A minibinder for bacterial very short patch repair endonuclease

The starting design is an 80-residue minibinder whose three helices lie against very short patch repair endonuclease, a bacterial DNA repair enzyme.

Target sequence: MADKFCPEKRSQIMANIKGRNTAPERLVKSCLRRLKRKYRSNVQTLEGKPDILLVEQKKLIFVHGCFWHGHNGCQRATRPKTNREFWEKKITGNIERDKRCIRSLRQDGWSVLVVWQCQTKDINLLQKRLSRFIMR

Starting binder: PTLAQRQFDELTPYFVEADRLAIEYVSEEAAQEIMDLMFEAVEYALSRAPELSDEEAREIFEKIREALELIIAELEEEGQ

In silico complex, binder last:
Amino acid sequence: MADKFCPEKRSQIMANIKGRNTAPERLVKSCLRRLKRKYRSNVQTLEGKPDILLVEQKKLIFVHGCFWHGHNGCQRATRPKTNREFWEKKITGNIERDKRCIRSLRQDGWSVLVVWQCQTKDINLLQKRLSRFIMR
Amino acid sequence: PTLAQRQFDELTPYFVEADRLAIEYVSEEAAQEIMDLMFEAVEYALSRAPELSDEEAREIFEKIREALELIIAELEEEGQ
């Protein structure tokens, strides 16, 4: 295991890169706060480590980057021109991993929503999508 | 290709090297964790690039490259 690269160091690296600018996950959280819903972030104890747990509803939200998780038909899923075989293998593997994970969670009784990064650009549509998921 | 896409392409050798070393010296699971982490950073950079000057976007991608270099160095220590 990569104990030399501990969770705190990983968090410091991400904090240095991201700063305080809005990310797709933060947009989803902002919408949930407007909908007055309690949530927990970064759920490490569930398969696939969902980004958001709606505590009282047994509902999970994954916020997926369109490239890394292979959003079908999305222009934001454009791949690098070099090392295409490497990237296709990684993305294909992620798609299959995501399918298995979501199936397993649903078999355990969880409702699961995937929000793609591109779906966070229109905040009104995002809020409508989240509201629909919450009311199911 | 956009400037941000070109900067992403320039990161590919670092991703390939980090993946190779993680698989060789640690595990496929560790490699997956590293790839997931660093791609979160790339997707952040790509989402921000349209709102940023070229110089600001380069700065974010430079920080990503530096983080990959740090990870590669740590992985090389695992192989000793």

Helix 1 rests on the target's Phe67, Phe86 and Trp87. Helix 2 runs past target Arg97, Trp68, Met14 and Ile17, and helix 3 reaches toward the target's N-terminus. All structures and binding effects here are computed, not measured. Each candidate is made from, and compared with, the best design so far, called the parent sequence.

Think of the first candidate, A41M with E43V, as a large downgrade to predicted binding. In the parent, Ala41 on helix 2 sits against target Met14 and Ile17, while Glu43 hydrogen-bonds to the backbone of target Phe67 and Trp68. The candidate cannot be placed reliably, so crowding by methionine and lost hydrogen bonds are only possible causes.

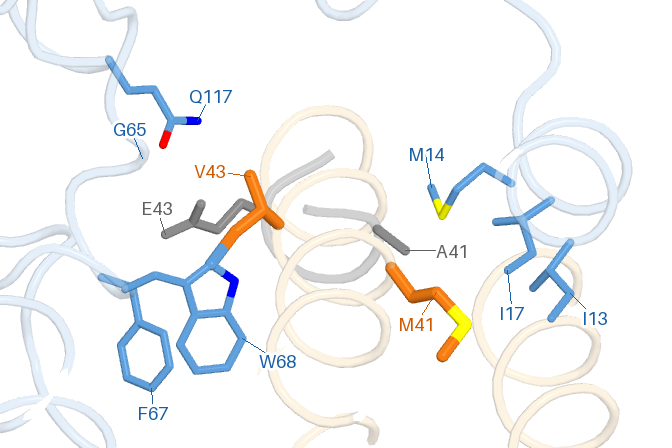
A41M and E43V near target Met14, Ile17, Phe67 and Trp68, with old side chains gray, new ones orange and target residues blue. Each close-up shows one of several predicted models, with close polar atoms joined by dashes; a bond that most other predictions lack is treated as absent in the text.

Variant D19L, modelled against the target, shows a large loss in affinity. Asp19 on helix 1 touches target Phe86 and forms a salt bridge with target Lys90. No trustworthy bound arrangement emerges for leucine, which plausibly suffers from lacking the charge.

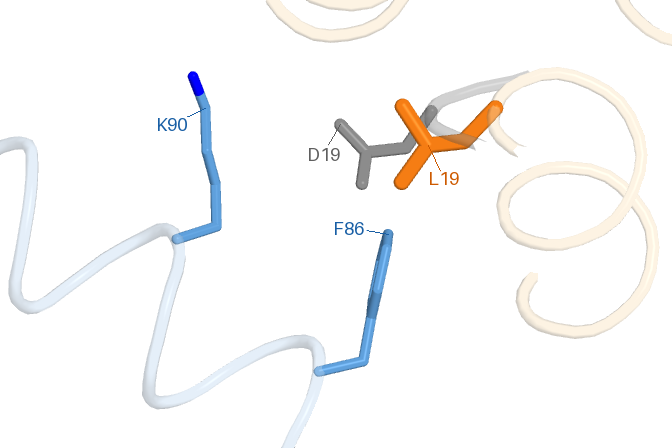
D19L beside target Phe86 and Lys90.

So, D36W versus the parent sequence: the variant is predicted to bind far more weakly. Asp36 on helix 2 hydrogen-bonds to target Trp68 and pairs with target Arg97. Tryptophan does neither, and for all its size only grazes Trp68.

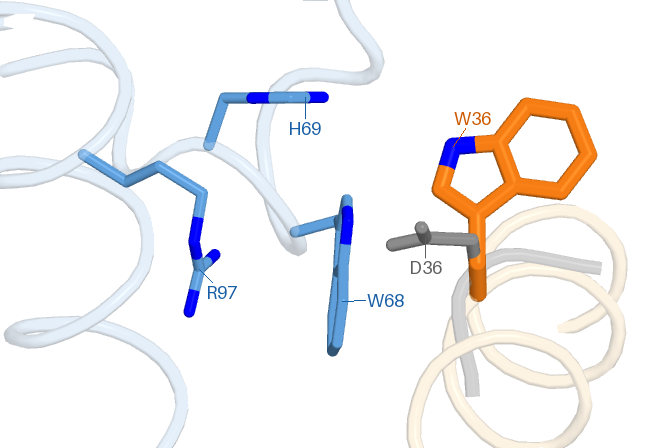
D36W with target Trp68, His69 and Arg97.

With E43L and Y44F, the modelled association seems to hold. Leu43 gives up the backbone hydrogen bonds but lies against target Thr22, Pro24, Gly65 and Gln117. Phe44 loses tyrosine's bonds to target Lys18 and Asn21 and touches target Gly19 instead. New packing may offset the polar losses, but the parent stays.

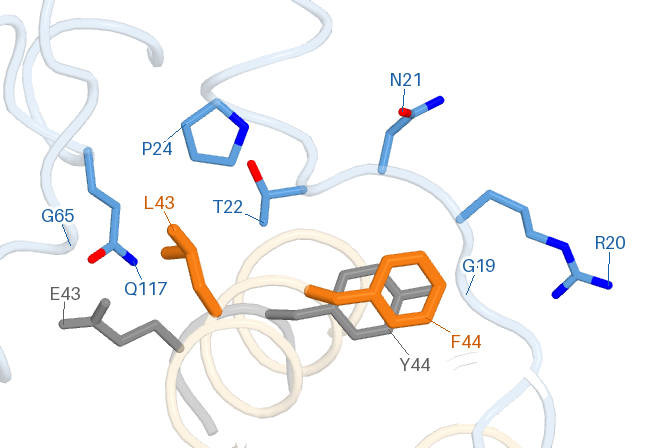
E43L and Y44F among target Gly19, Asn21, Pro24 and Gly65.

With D19Y and Q32Y in place, predicted binding falls sharply. The pair removes both the charge facing target Lys90 and the helix 2 glutamine that hydrogen-bonds to target Asn94. The complex is too uncertain to show where either tyrosine goes.

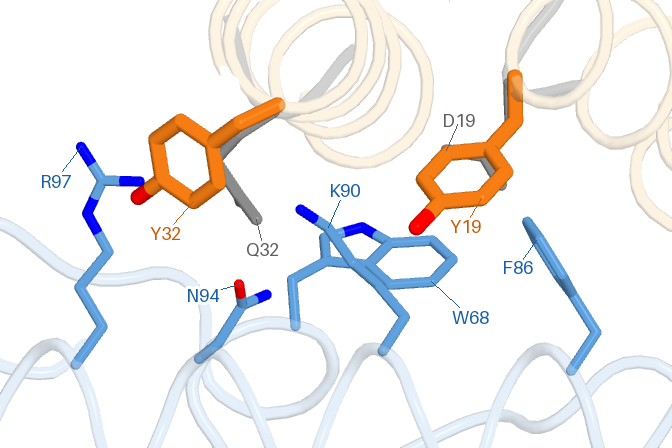
D19Y and Q32Y near target Phe86, Lys90, Asn94 and Arg97.

Think of D19Y alone as a severe downgrade to computed binding. Again there is no dependable placement, so this mutation does harm without Q32Y. An aliphatic and an aromatic replacement have now both fared badly, suggesting that the salt bridge to target Lys90 matters.

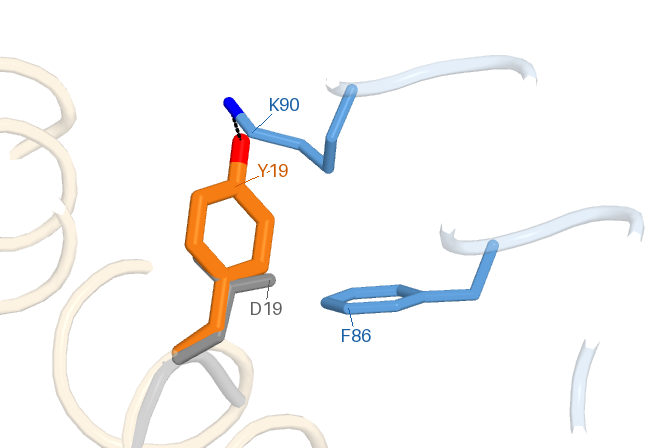
D19Y beside target Phe86 and Lys90.

Variant V16A shows a loss in predicted affinity. Alanine on helix 1 still touches target Phe86, as valine does, but probably covers less of the ring.

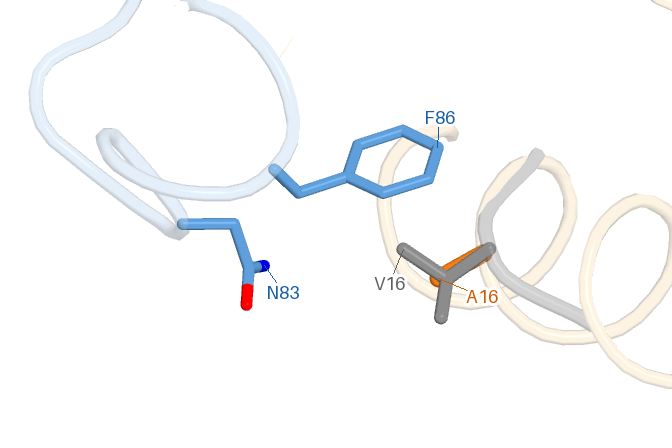
V16A next to target Asn83 and Phe86.

So, V26W with D36I versus the parent sequence: the variant is expected to bind more weakly. Trp26 extends valine's contact with target Met1 to Lys4 and Phe5. Ile36 touches target Trp68 but loses the hydrogen bond to it and the bridge to target Arg97. Those losses are the likelier cause, though the mutations are not separated.

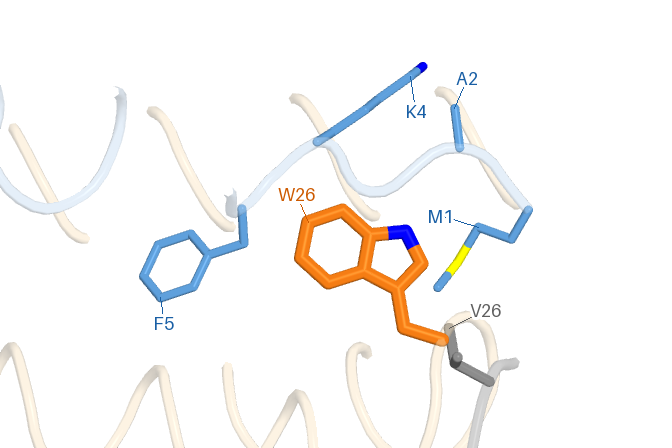
V26W with target Met1, Lys4 and Phe5.

With F8L in place, predicted binding stays level. Leucine on helix 1 meets the same target residues as phenylalanine, namely Phe67, Pro80 and Trp87, so an aromatic ring appears optional here. The parent keeps Phe8.

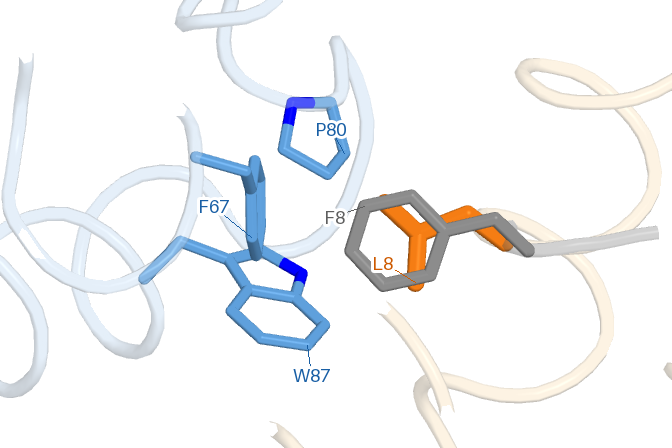
F8L against target Phe67, Pro80 and Trp87.

Think of F39G as a large upgrade to predicted binding. Phe39 on helix 2 presses on target Phe67, Trp68 and Trp87, whereas glycine hardly reaches Trp68. Contacts appear elsewhere: binder Asp9 bonds to the backbone of target Lys81, binder Leu75 meets target Met1, and binder Glu77 pairs with target Lys4. Glycine usually costs helix stability, so the inference is that the bulky ring keeps the whole binder from seating well. This candidate becomes the parent sequence.

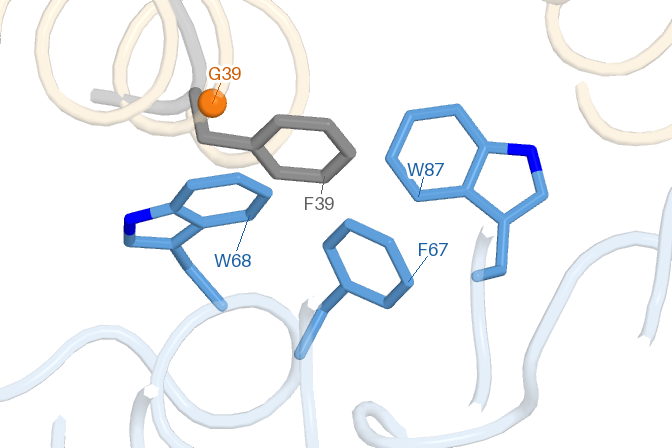
F39G facing target Phe67, Trp68 and Trp87.

Variant F15M with E78V, modelled against the target, shows essentially no change in affinity. Met15 takes over the ring's contacts with target Phe86 and Trp87. Glu78 on helix 3 only brushes target Met1 in this parent, so there is probably little to lose when valine makes no lasting contact. Neither mutation is kept.

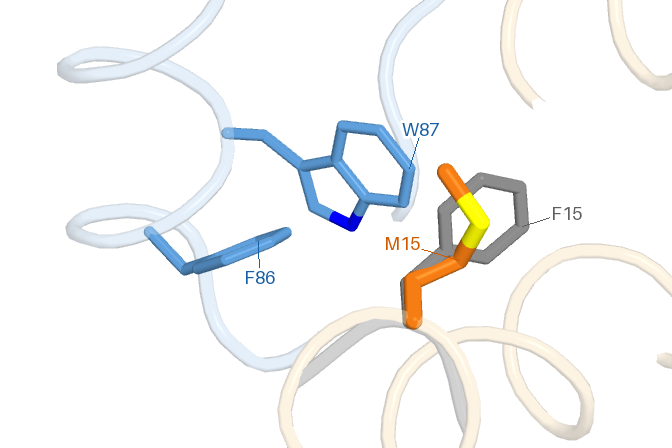
F15M against target Phe86 and Trp87.

So, E74Y versus the parent sequence: they are predicted to bind about the same. Tyrosine on helix 3 stays against target Lys4 but gives up the salt bridge to target Lys9. That bridge seems dispensable, although with nothing gained Glu74 remains.

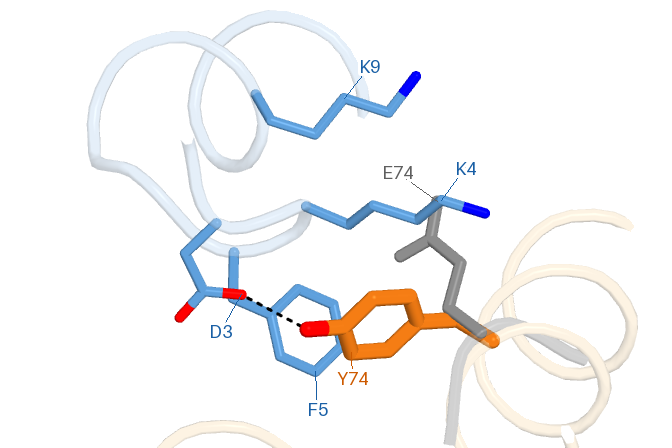
E74Y near target Lys4, Phe5 and Lys9.

With A41I, the computed association deteriorates badly. Isoleucine keeps alanine's contact with target Ile17 but loses Met14, and over on helix 1, binder Phe8 leaves target Phe67 while binder Asp9 leaves target Pro80 and Lys81. A larger side chain in this tight spot probably shifts the binder.

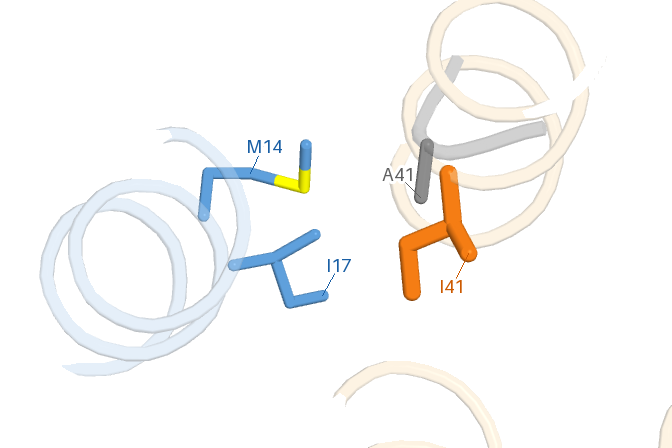
A41I beside target Met14 and Ile17.

With T12S and A41M in place, modelled binding falls steeply. Ser12 hydrogen-bonds to target Asn83 and Trp87 but lacks threonine's packing, and Met41, like isoleucine, loses target Met14. Either may contribute, but every candidate so far that enlarges Ala41 ranks far below its parent.

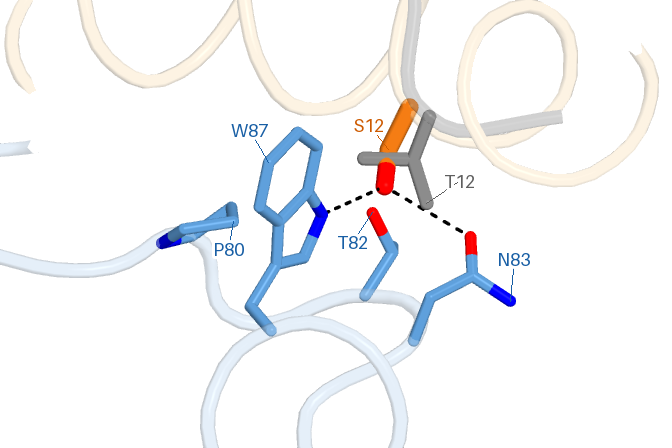
T12S with target Thr82, Asn83 and Trp87.

Think of L37P as a downgrade to predicted binding. Leu37 spans target Arg10, Ile13 and Met14, while proline reaches only Met14. Lacking a backbone NH, proline may also distort helix 2.

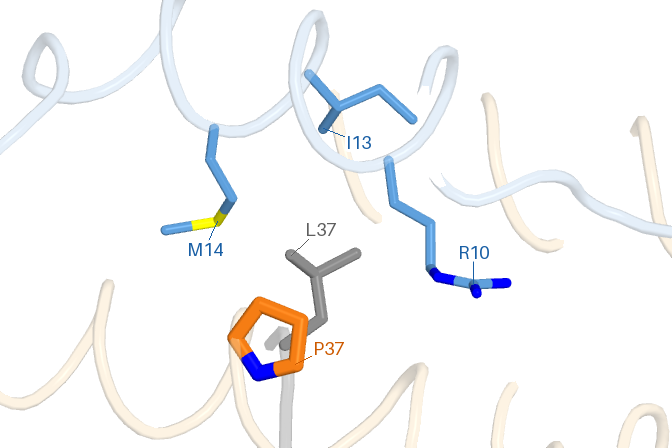
L37P facing target Arg10, Ile13 and Met14.

Variant L37F with E78D shows about the same computed affinity as the parent. Phe37 keeps leucine's partners and adds target Phe5, and Asp78 bonds to the backbone of target Met1. The contacts do not explain why these additions bring no gain, and neither mutation is carried forward.

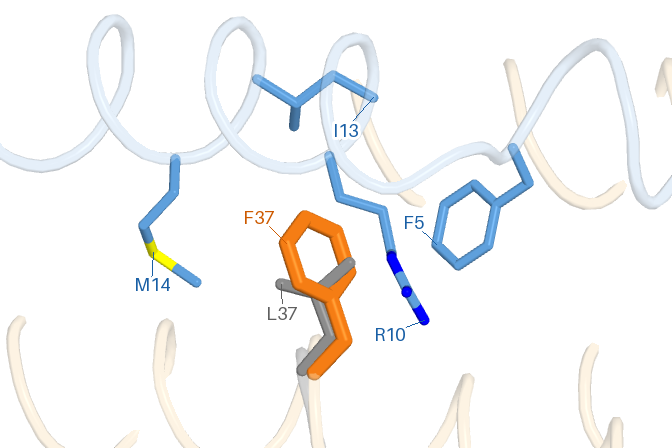
L37F among target Phe5, Arg10, Ile13 and Met14.

So, D36V with R48V versus the parent sequence: the variant is predicted to bind much more weakly. Binder position 48 scarcely meets target Asn21 before or after. Val36 touches target Trp68 but cannot bond to it or pair with target Arg97, so suspicion again falls on losing Asp36.

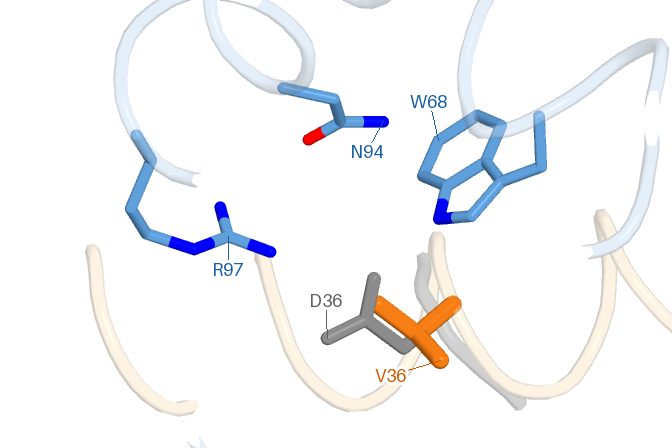
D36V with target Trp68, Asn94 and Arg97.

With Q7M and D9E, the predicted association seems to hold. Binder position 7 has no stable target contact in either form. Glu9 keeps aspartate's contacts with target Pro80 and Lys81 and adds hydrogen bonds to target Thr82, perhaps offset by the cost of ordering a longer side chain. The parent is unchanged.

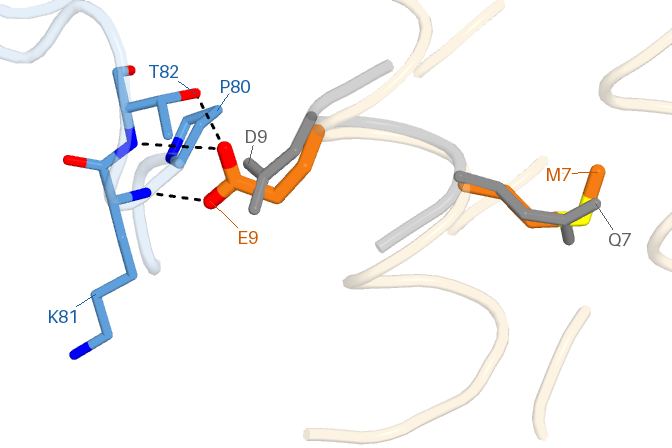
Q7M and D9E, shown with target Pro80, Lys81 and Thr82.

With E43D and S47W in place, predicted binding rises. Asp43 preserves glutamate's hydrogen bonds to the backbone of target Cys66, Phe67 and Trp68. Ser47, late in helix 2, only skims the target, whereas Trp47 lies against target Thr22, Ala23, Pro24, Leu27, Gln117 and Lys121. It also hydrogen-bonds to target Gln117 and Thr120 and, through its own backbone, to target Lys121. Filling this patch is the likely benefit, though neither mutation is tested alone. Both are kept.

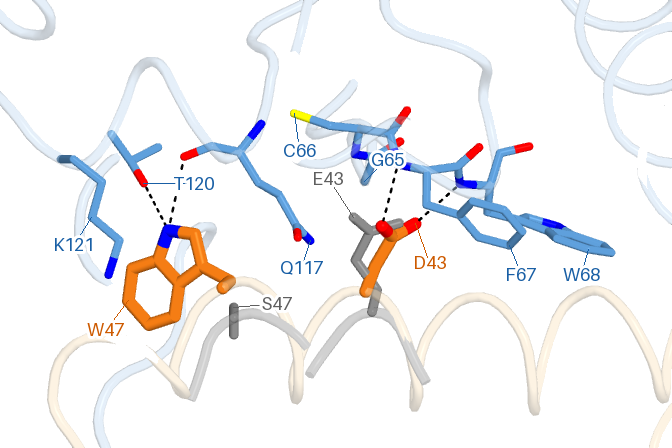
E43D and S47W near target Cys66, Phe67, Trp68, Gln117, Thr120 and Lys121.

The best design overall therefore carries F39G, E43D and S47W. It is predicted to bind far better than the start, with a confidently modelled interface.

Final binder: PTLAQRQFDELTPYFVEADRLAIEYVSEEAAQEIMDLMGEAVDYALWRAPELSDEEAREIFEKIREALELIIAELEEEGQ

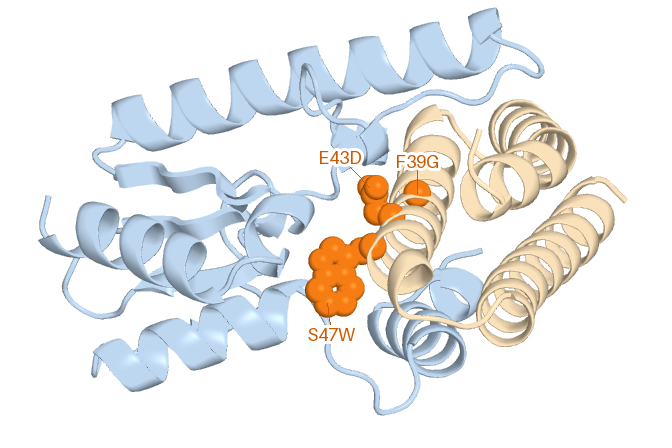
The final complex, with the target pale blue, the binder pale orange and side chains that differ from the start as orange spheres.

For this target, the predictions favor aspartates at binder positions 19 and 36, facing target Lys90 and target Trp68 and Arg97 respectively. They favor very small residues in the middle of helix 2, Gly39 and Ala41, followed by Asp43 against the target backbone together with Trp47 in the patch around target Pro24 and Gln117. Hydrophobic side chains suit binder positions 8, 15, 16 and 37, with some freedom of shape at 8, 15 and 37, while positions 74 and 78 tolerate the changes tried. The predictions argue against hydrophobic replacements for Asp19 or Asp36, bulk at 39 or 41, shrinking Val16, and proline at 37.